User: How does this starting nanobody sit on its target, a UPF0033 domain-containing protein from Actinomyces?

Target: MRTVLETTGQVCPFPVIEAEEAMEDLDIGDELVIGFDCTQGTQSLPAWAADNGYTVTEFERTGDAAWTITVRK

Starting nanobody: QVQLVETGGGLVQPGGSLRLSCTASGFLFRDYLTNWVRQAPGKGLEWLSSILRKSGKPLYADSVKGRFTISRDNAKNTLYLQMNSLQPDDTAVYFCAKLDIRPGERSSAYWGQGTQVTVSS

Computed backbone of the complex, before any changes:
Amino acid sequence: MRTVLETTGQVCPFPVIEAEEAMEDLDIGDELVIGFDCTQGTQSLPAWAADNGYTVTEFERTGDAAWTITVRK
Amino acid sequence: QVQLVETGGGLVQPGGSLRLSCTASGFLFRDYLTNWVRQAPGKGLEWLSSILRKSGKPLYADSVKGRFTISRDNAKNTLYLQMNSLQPDDTAVYFCAKLDIRPGERSSAYWGQGTQVTVSS
Repeated sequence: MRTVLETTGQVCPFPVIEAEEAMEDLDIGDELVIGFDCTQGTQSLPAWAADNGYTVTEFERTGDAAWTITVRK
Repeated sequence: QVQLVETGGGLVQPGGSLRLSCTASGFLFRDYLTNWVRQAPGKGLEWLSSILRKSGKPLYADSVKGRFTISRDNAKNTLYLQMNSLQPDDTAVYFCAKLDIRPGERSSAYWGQGTQVTVSS
């Protein structure tokens, strides 16, 4: 299952906080697709995924200062 | 009719403690990601702490780890922030906030009017 979490417009660190909240509703093997535009998220979201044992399966820049990261639980 | 009311602020000396409370109406804290933020004079909003909805896991900003403790009493529908070892740069208006996160949609944030905390000798 894929769940989309749209955090564009949210300042850091809210994309990570919202990602942690969203993961509580997911099962092992589900994917969370996170849209964000806070630049620090390009470092904090992969670090958060590694700290929790999640797998980053996609990471794309979607605009000048916007990204999408996909994380499997 | 979502309403958040922060209380417990005041004047305290450096090194002192305060306990802030946030009472909600129109929703249950157990159903949402809930947060404490603050705004110092002339500055933007600073995130301090959150409680995750299901697990109740607390999250803290590095600036307050070890000094502040967030807690939630679902029976009283109240969010708390215990603040210890307060210093002058903790002076700010403190707000509680809820975030309504829905898949595929932008999250919505709701705020109270805040409570003033002043740390001065």

Model: All structures and binding outcomes here are computed predictions, not measurements. Numbering runs sequentially along each chain.

The binder's Leu33, Trp47, Leu59 and Leu99 cover a hydrophobic target patch of Pro13, Phe14 and Ile17. In CDR2, Leu52 lies against the target's acidic helix, while Arg53, Lys54 and Lys57 form salt bridges there. CDR3 reaches from that helix to the target's Thr3, Val4 and Gln10.

User: What do S50G and L52I do in the binder?

Model: Predicted affinity decreases. Ile52 touches target Glu20, Glu21 and Glu24 as leucine does, but Gly50 loses serine's faint contact with target Ile17, and binder Lys54 lets go of Glu24. Either mutation could be responsible. The starting design remains the incumbent, the best so far and the basis for the next variant.

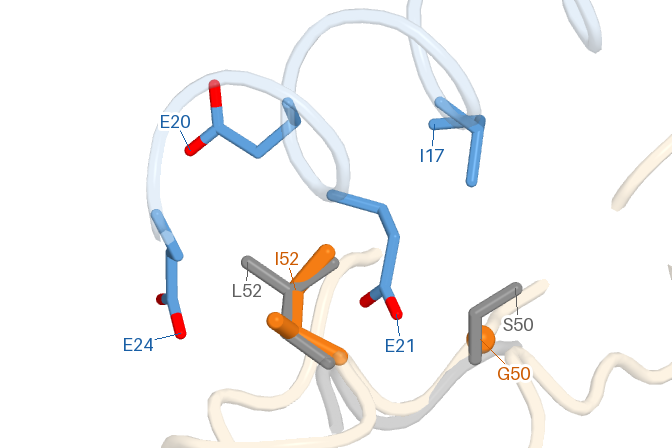
S50G and L52I near target Ile17, Glu20, Glu21 and Glu24, with old side chains gray, new ones orange and target residues blue. Each close-up shows one of several predicted models, with close polar atoms joined by dashes; the text counts only contacts that most of the models share.

User: What about A109Q?

Model: The modelled interface improves, making this the incumbent. In CDR3, Ala109 has no lasting contact, whereas glutamine hydrogen-bonds to target Gln10 and rests against Phe14. Its length and amide probably let it bridge a gap that alanine cannot. Binder Asn35 and Val37 also meet Phe14, although Ser107 loses a hydrogen bond to Gln10.

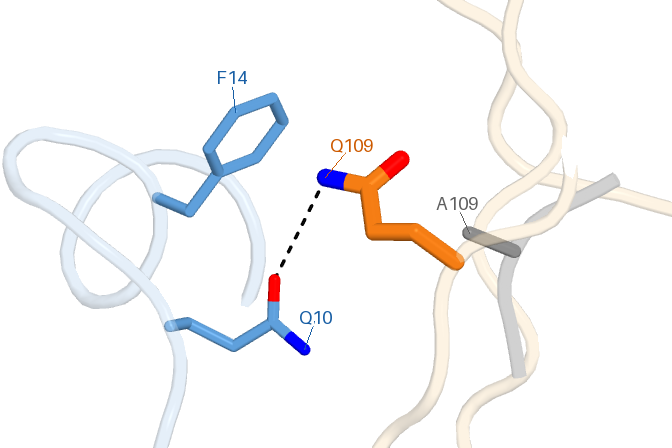
A109Q beside target Gln10 and Phe14.

User: And S55K?

Model: It is expected to reduce affinity sharply. Ser55 holds target Glu24 through backbone and side-chain hydrogen bonds; with lysine, the binder cannot be placed reliably. A small hydrogen-bonding residue may suit this spot better than a long, positive one.

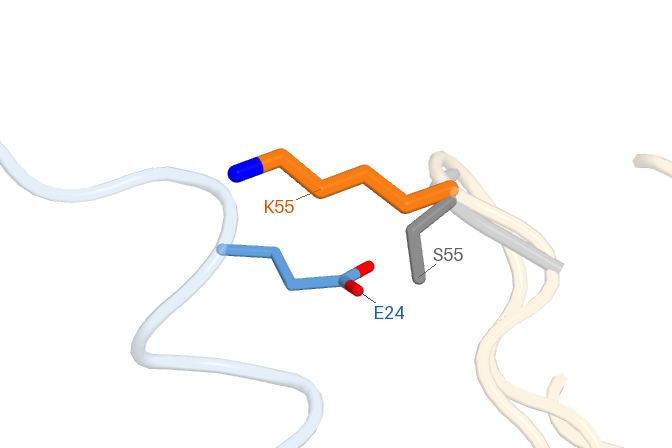
S55K beside target Glu24.

User: How does P58L fare?

Model: Predicted affinity is essentially unchanged. Neither residue at this CDR2 position keeps contact with the target, and the incumbent retains proline.

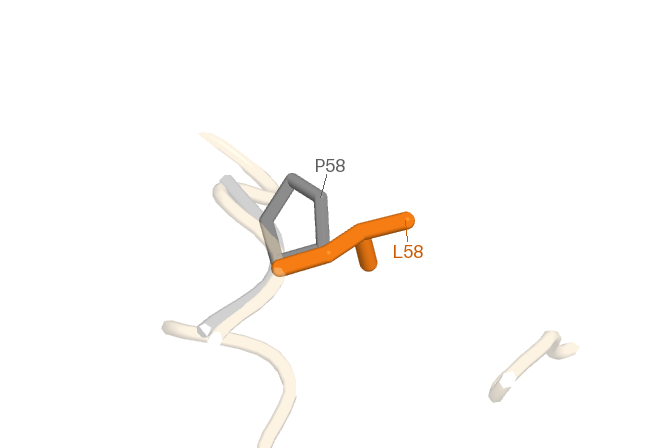
P58L, with no target residue close enough to draw.

User: What happens with L99F and R106H?

Model: Predicted affinity increases, and both are carried forward. Phe99 keeps leucine's contacts with target Phe14 and Glu18, offering a broader aromatic surface. Where Arg106 simply leans on target Thr8, histidine hydrogen-bonds to its backbone and side chain and also touches target Glu6. Either CDR3 mutation could supply the gain.

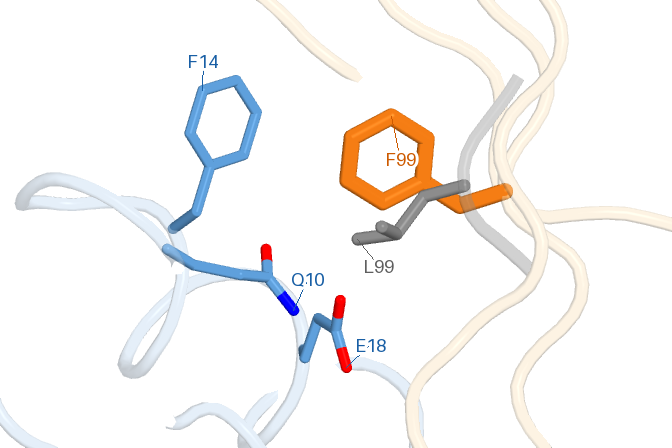
L99F near target Gln10, Phe14 and Glu18.

User: What does S50F do?

Model: The modelled interface deteriorates greatly. Ser50 only grazes target Ile17, and the variant has no dependable binding geometry. There may be too little room for a ring.

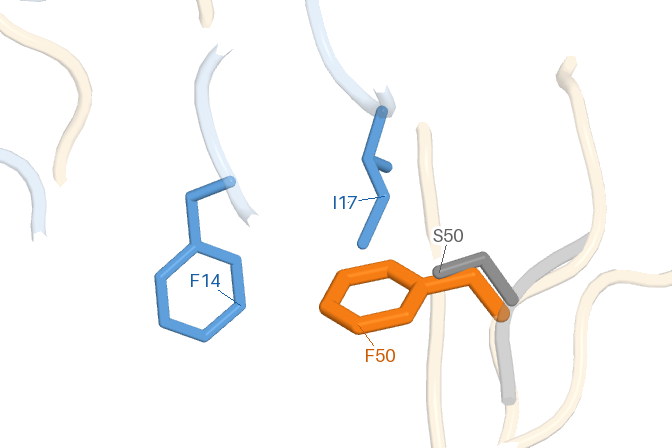
S50F near target Phe14 and Ile17.

User: And L33Y, in CDR1?

Model: This is expected to hurt badly. Tyrosine keeps leucine's contacts with target Ile17 and Glu21 and adds a hydrogen bond to Glu18, but binder Phe99 loses its contact with that glutamate. The larger ring may disturb neighbouring packing at a cost the new bond cannot repay.

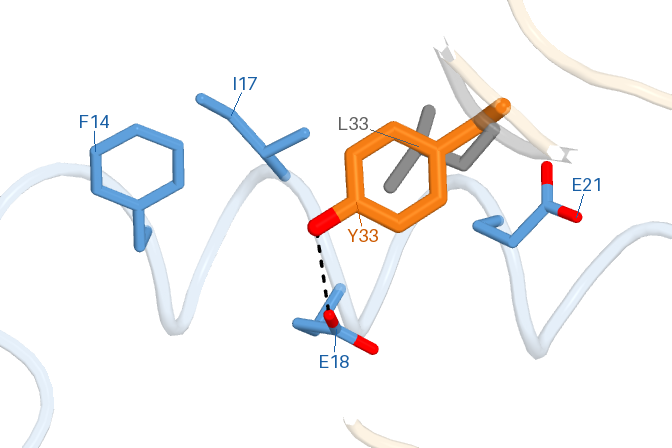
L33Y among target Phe14, Ile17, Glu18 and Glu21.

User: What about L52K with Q109Y?

Model: Predicted affinity decreases steeply. In the incumbent, Leu52 lies across three target glutamates and Gln109 bonds to target Gln10. The variant's placement is too uncertain to show what either replacement does.

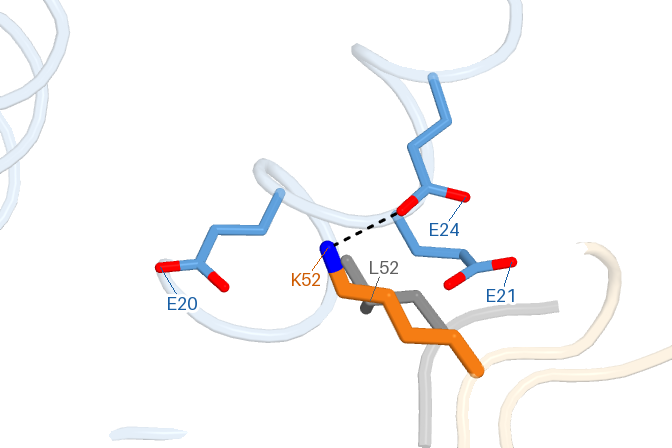
L52K near target Glu20, Glu21 and Glu24.

User: And P103A with Q109Y?

Model: The pair is expected to reduce affinity greatly. Ala103 loses proline's contact with target Thr3. Tyr109 still bonds to target Gln10 and rests against it and Phe14, but binder His106 and Ser107 each lose a hydrogen bond. Either mutation might be shifting CDR3.

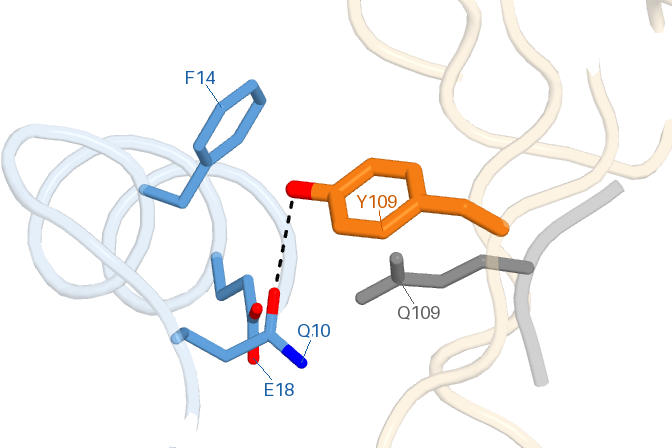
Q109Y near target Gln10, Phe14 and Glu18.

User: How does S107G compare?

Model: The modelled interface deteriorates markedly. Serine's hydrogen bonds to target Gln10 and Glu18 disappear, as does the backbone bond between binder Gly104 and target Val4. Trading a hydroxyl for flexible glycine probably loosens the surrounding loop.

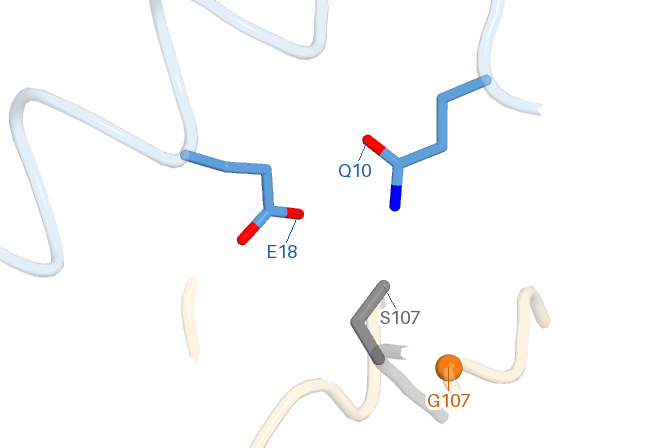
S107G beside target Gln10 and Glu18.

User: What do N35G and R53Y do?

Model: They are expected to hurt severely. Asn35 only brushes target Ile17, while Arg53 forms salt bridges with target Glu21 and Asp25. No trustworthy arrangement emerges for the variant. Losing the charge is a plausible cause, though the glycine may also matter.

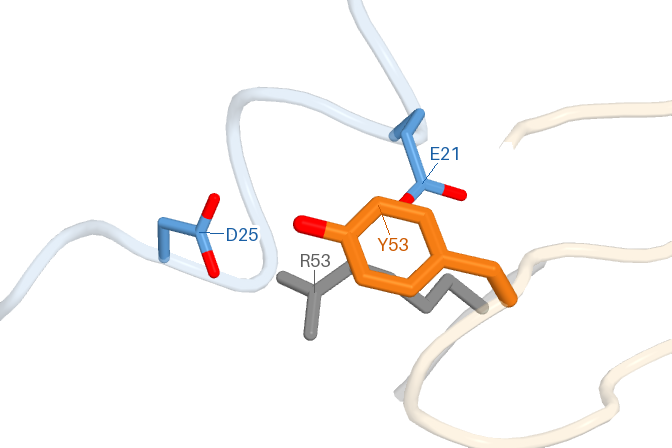
R53Y beside target Glu21 and Asp25.

User: What about P58L with I101V?

Model: Together they are expected to enhance affinity, and both join the incumbent. Leu58 stays off the target, while the smaller Val101 keeps isoleucine's contacts with target Glu18 and Glu21. Binder Lys57 regains a salt bridge to target Glu20. The earlier neutral result for P58L points toward I101V, but the contacts at the mutated positions do not explain the gain.

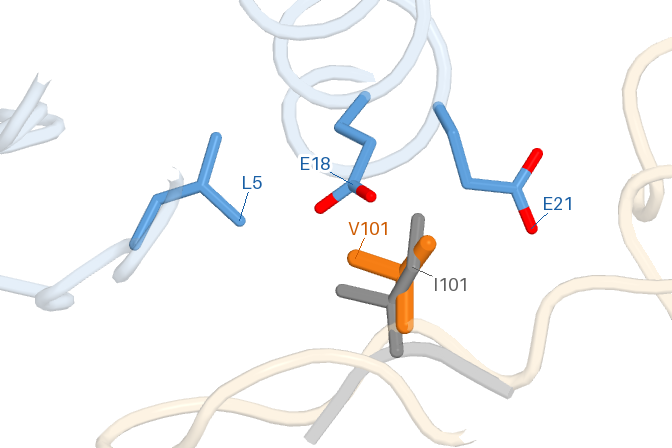
I101V near target Leu5, Glu18 and Glu21.

User: And Q109S?

Model: Predicted affinity decreases substantially. The hydrogen bond to target Gln10 is lost; serine, like the original alanine, seems too short to reach.

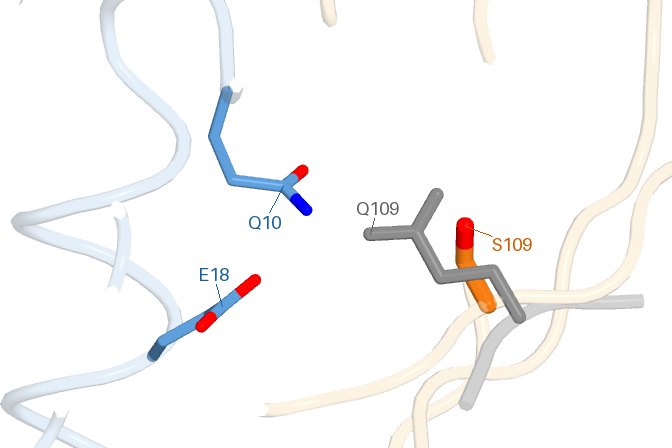
Q109S near target Gln10 and Glu18.

User: How do L33F and V101G fare?

Model: The modelled interface deteriorates sharply. Phe33 adds target Glu18 to leucine's contacts, while Gly101 loses target Glu21 and scarcely reaches Glu18. As with Tyr33, binder Phe99 loses its Glu18 contact. Crowding from the ring and a gap left by glycine could both contribute.

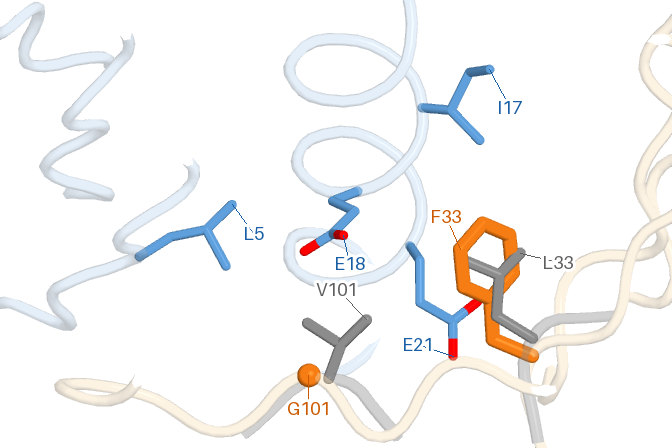
L33F and V101G among target Leu5, Ile17, Glu18 and Glu21.

User: What about L33N with L52K?

Model: A large decrease in affinity is predicted. Between them, the leucines cover target Ile17, Glu20, Glu21 and Glu24. With both made polar, the binder has no convincing placement, perhaps for lack of that nonpolar packing.

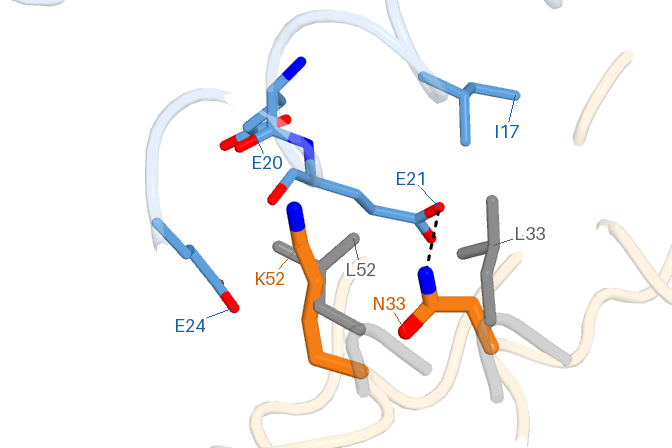
L33N and L52K near target Ile17, Glu20, Glu21 and Glu24.

User: And L52K alone?

Model: It too is expected to hurt greatly. Lysine keeps leucine's contacts and adds salt bridges to target Glu20 and Glu24, yet binder His106 loses its hold on target Glu6 and Thr8. Leucine may fit the glutamates' carbon stems better, while accommodating lysine may shift the binder at CDR3's expense.

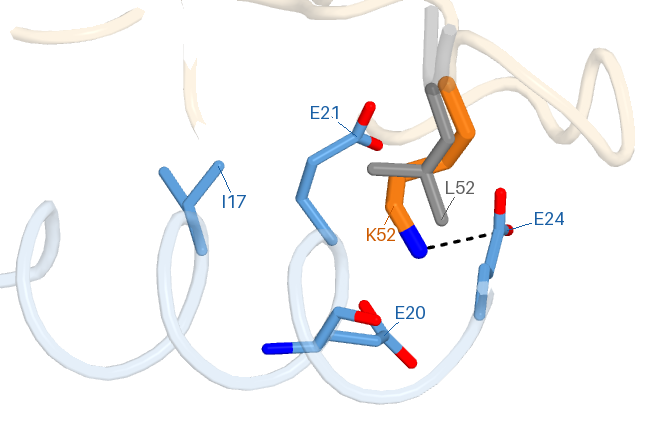
L52K near target Ile17, Glu20, Glu21 and Glu24.

User: What happens with L52I and R53N?

Model: Predicted affinity decreases heavily. Ile52 touches the same glutamates as leucine. Asn53 keeps the backbone bond to target Glu21 but loses arginine's salt bridges to Glu21 and Asp25. That suggests the charge matters, although L52I is not cleared.

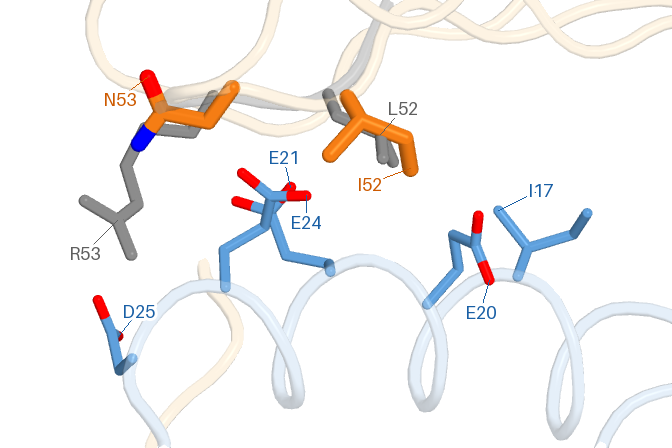
L52I and R53N near target Glu20, Glu21, Glu24 and Asp25.

User: What does G104S do?

Model: It is expected to reduce affinity. The backbone hydrogen bond to target Val4 survives, so the contacts offer no explanation. Glycine may adopt this loop shape more easily.

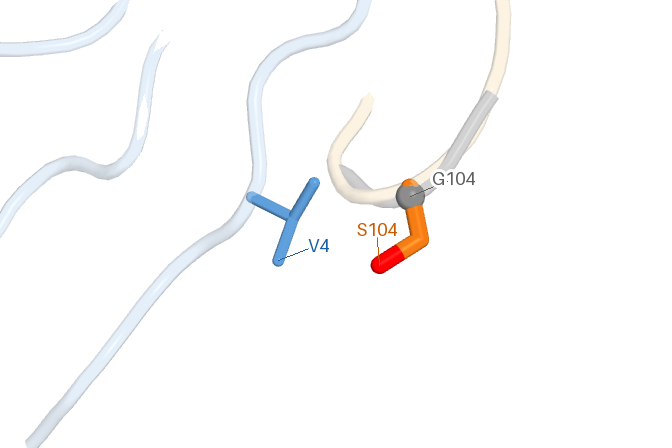
G104S beside target Val4.

User: Which design comes out best overall?

Model: The incumbent carrying P58L, L99F, I101V, R106H and A109Q. Its interface is confidently modelled, and its predicted affinity is far above that of the start.

Final nanobody: QVQLVETGGGLVQPGGSLRLSCTASGFLFRDYLTNWVRQAPGKGLEWLSSILRKSGKLLYADSVKGRFTISRDNAKNTLYLQMNSLQPDDTAVYFCAKFDVRPGEHSSQYWGQGTQVTVSS

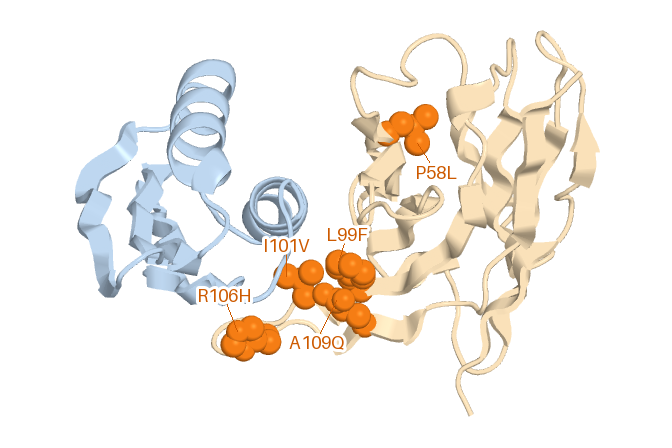
The final complex, with the target pale blue, the binder pale orange and side chains that differ from the start as orange spheres.

User: What does this target want from a binder?

Model: The predictions favor hydrophobic cover for target Pro13, Phe14 and Ile17, supplied by binder Leu33, Val37, Trp47, Leu59 and Phe99. Along the acidic helix, they favor nonpolar packing from binder Leu52 and Val101, a small hydrogen-bonding Ser55, and positive charges at Arg53, Lys54 and Lys57.

In CDR3, the favored design sets Pro103 against target Thr3 and pairs the Gly104 backbone with target Val4. Binder His106, Ser107 and Gln109 provide polar groups that reach target Thr8, Glu18 and Gln10, respectively.

The predictions disfavor aromatic rings at binder positions 33 and 50, lysine at 52 or 55, serine at 104, and shorter residues at 107 or 109. Paired mutations also caution against replacing Arg53 or stripping the side chain from 101. Even on this acidic surface, they favor preserving the fit of neighbouring loops over simply adding salt bridges.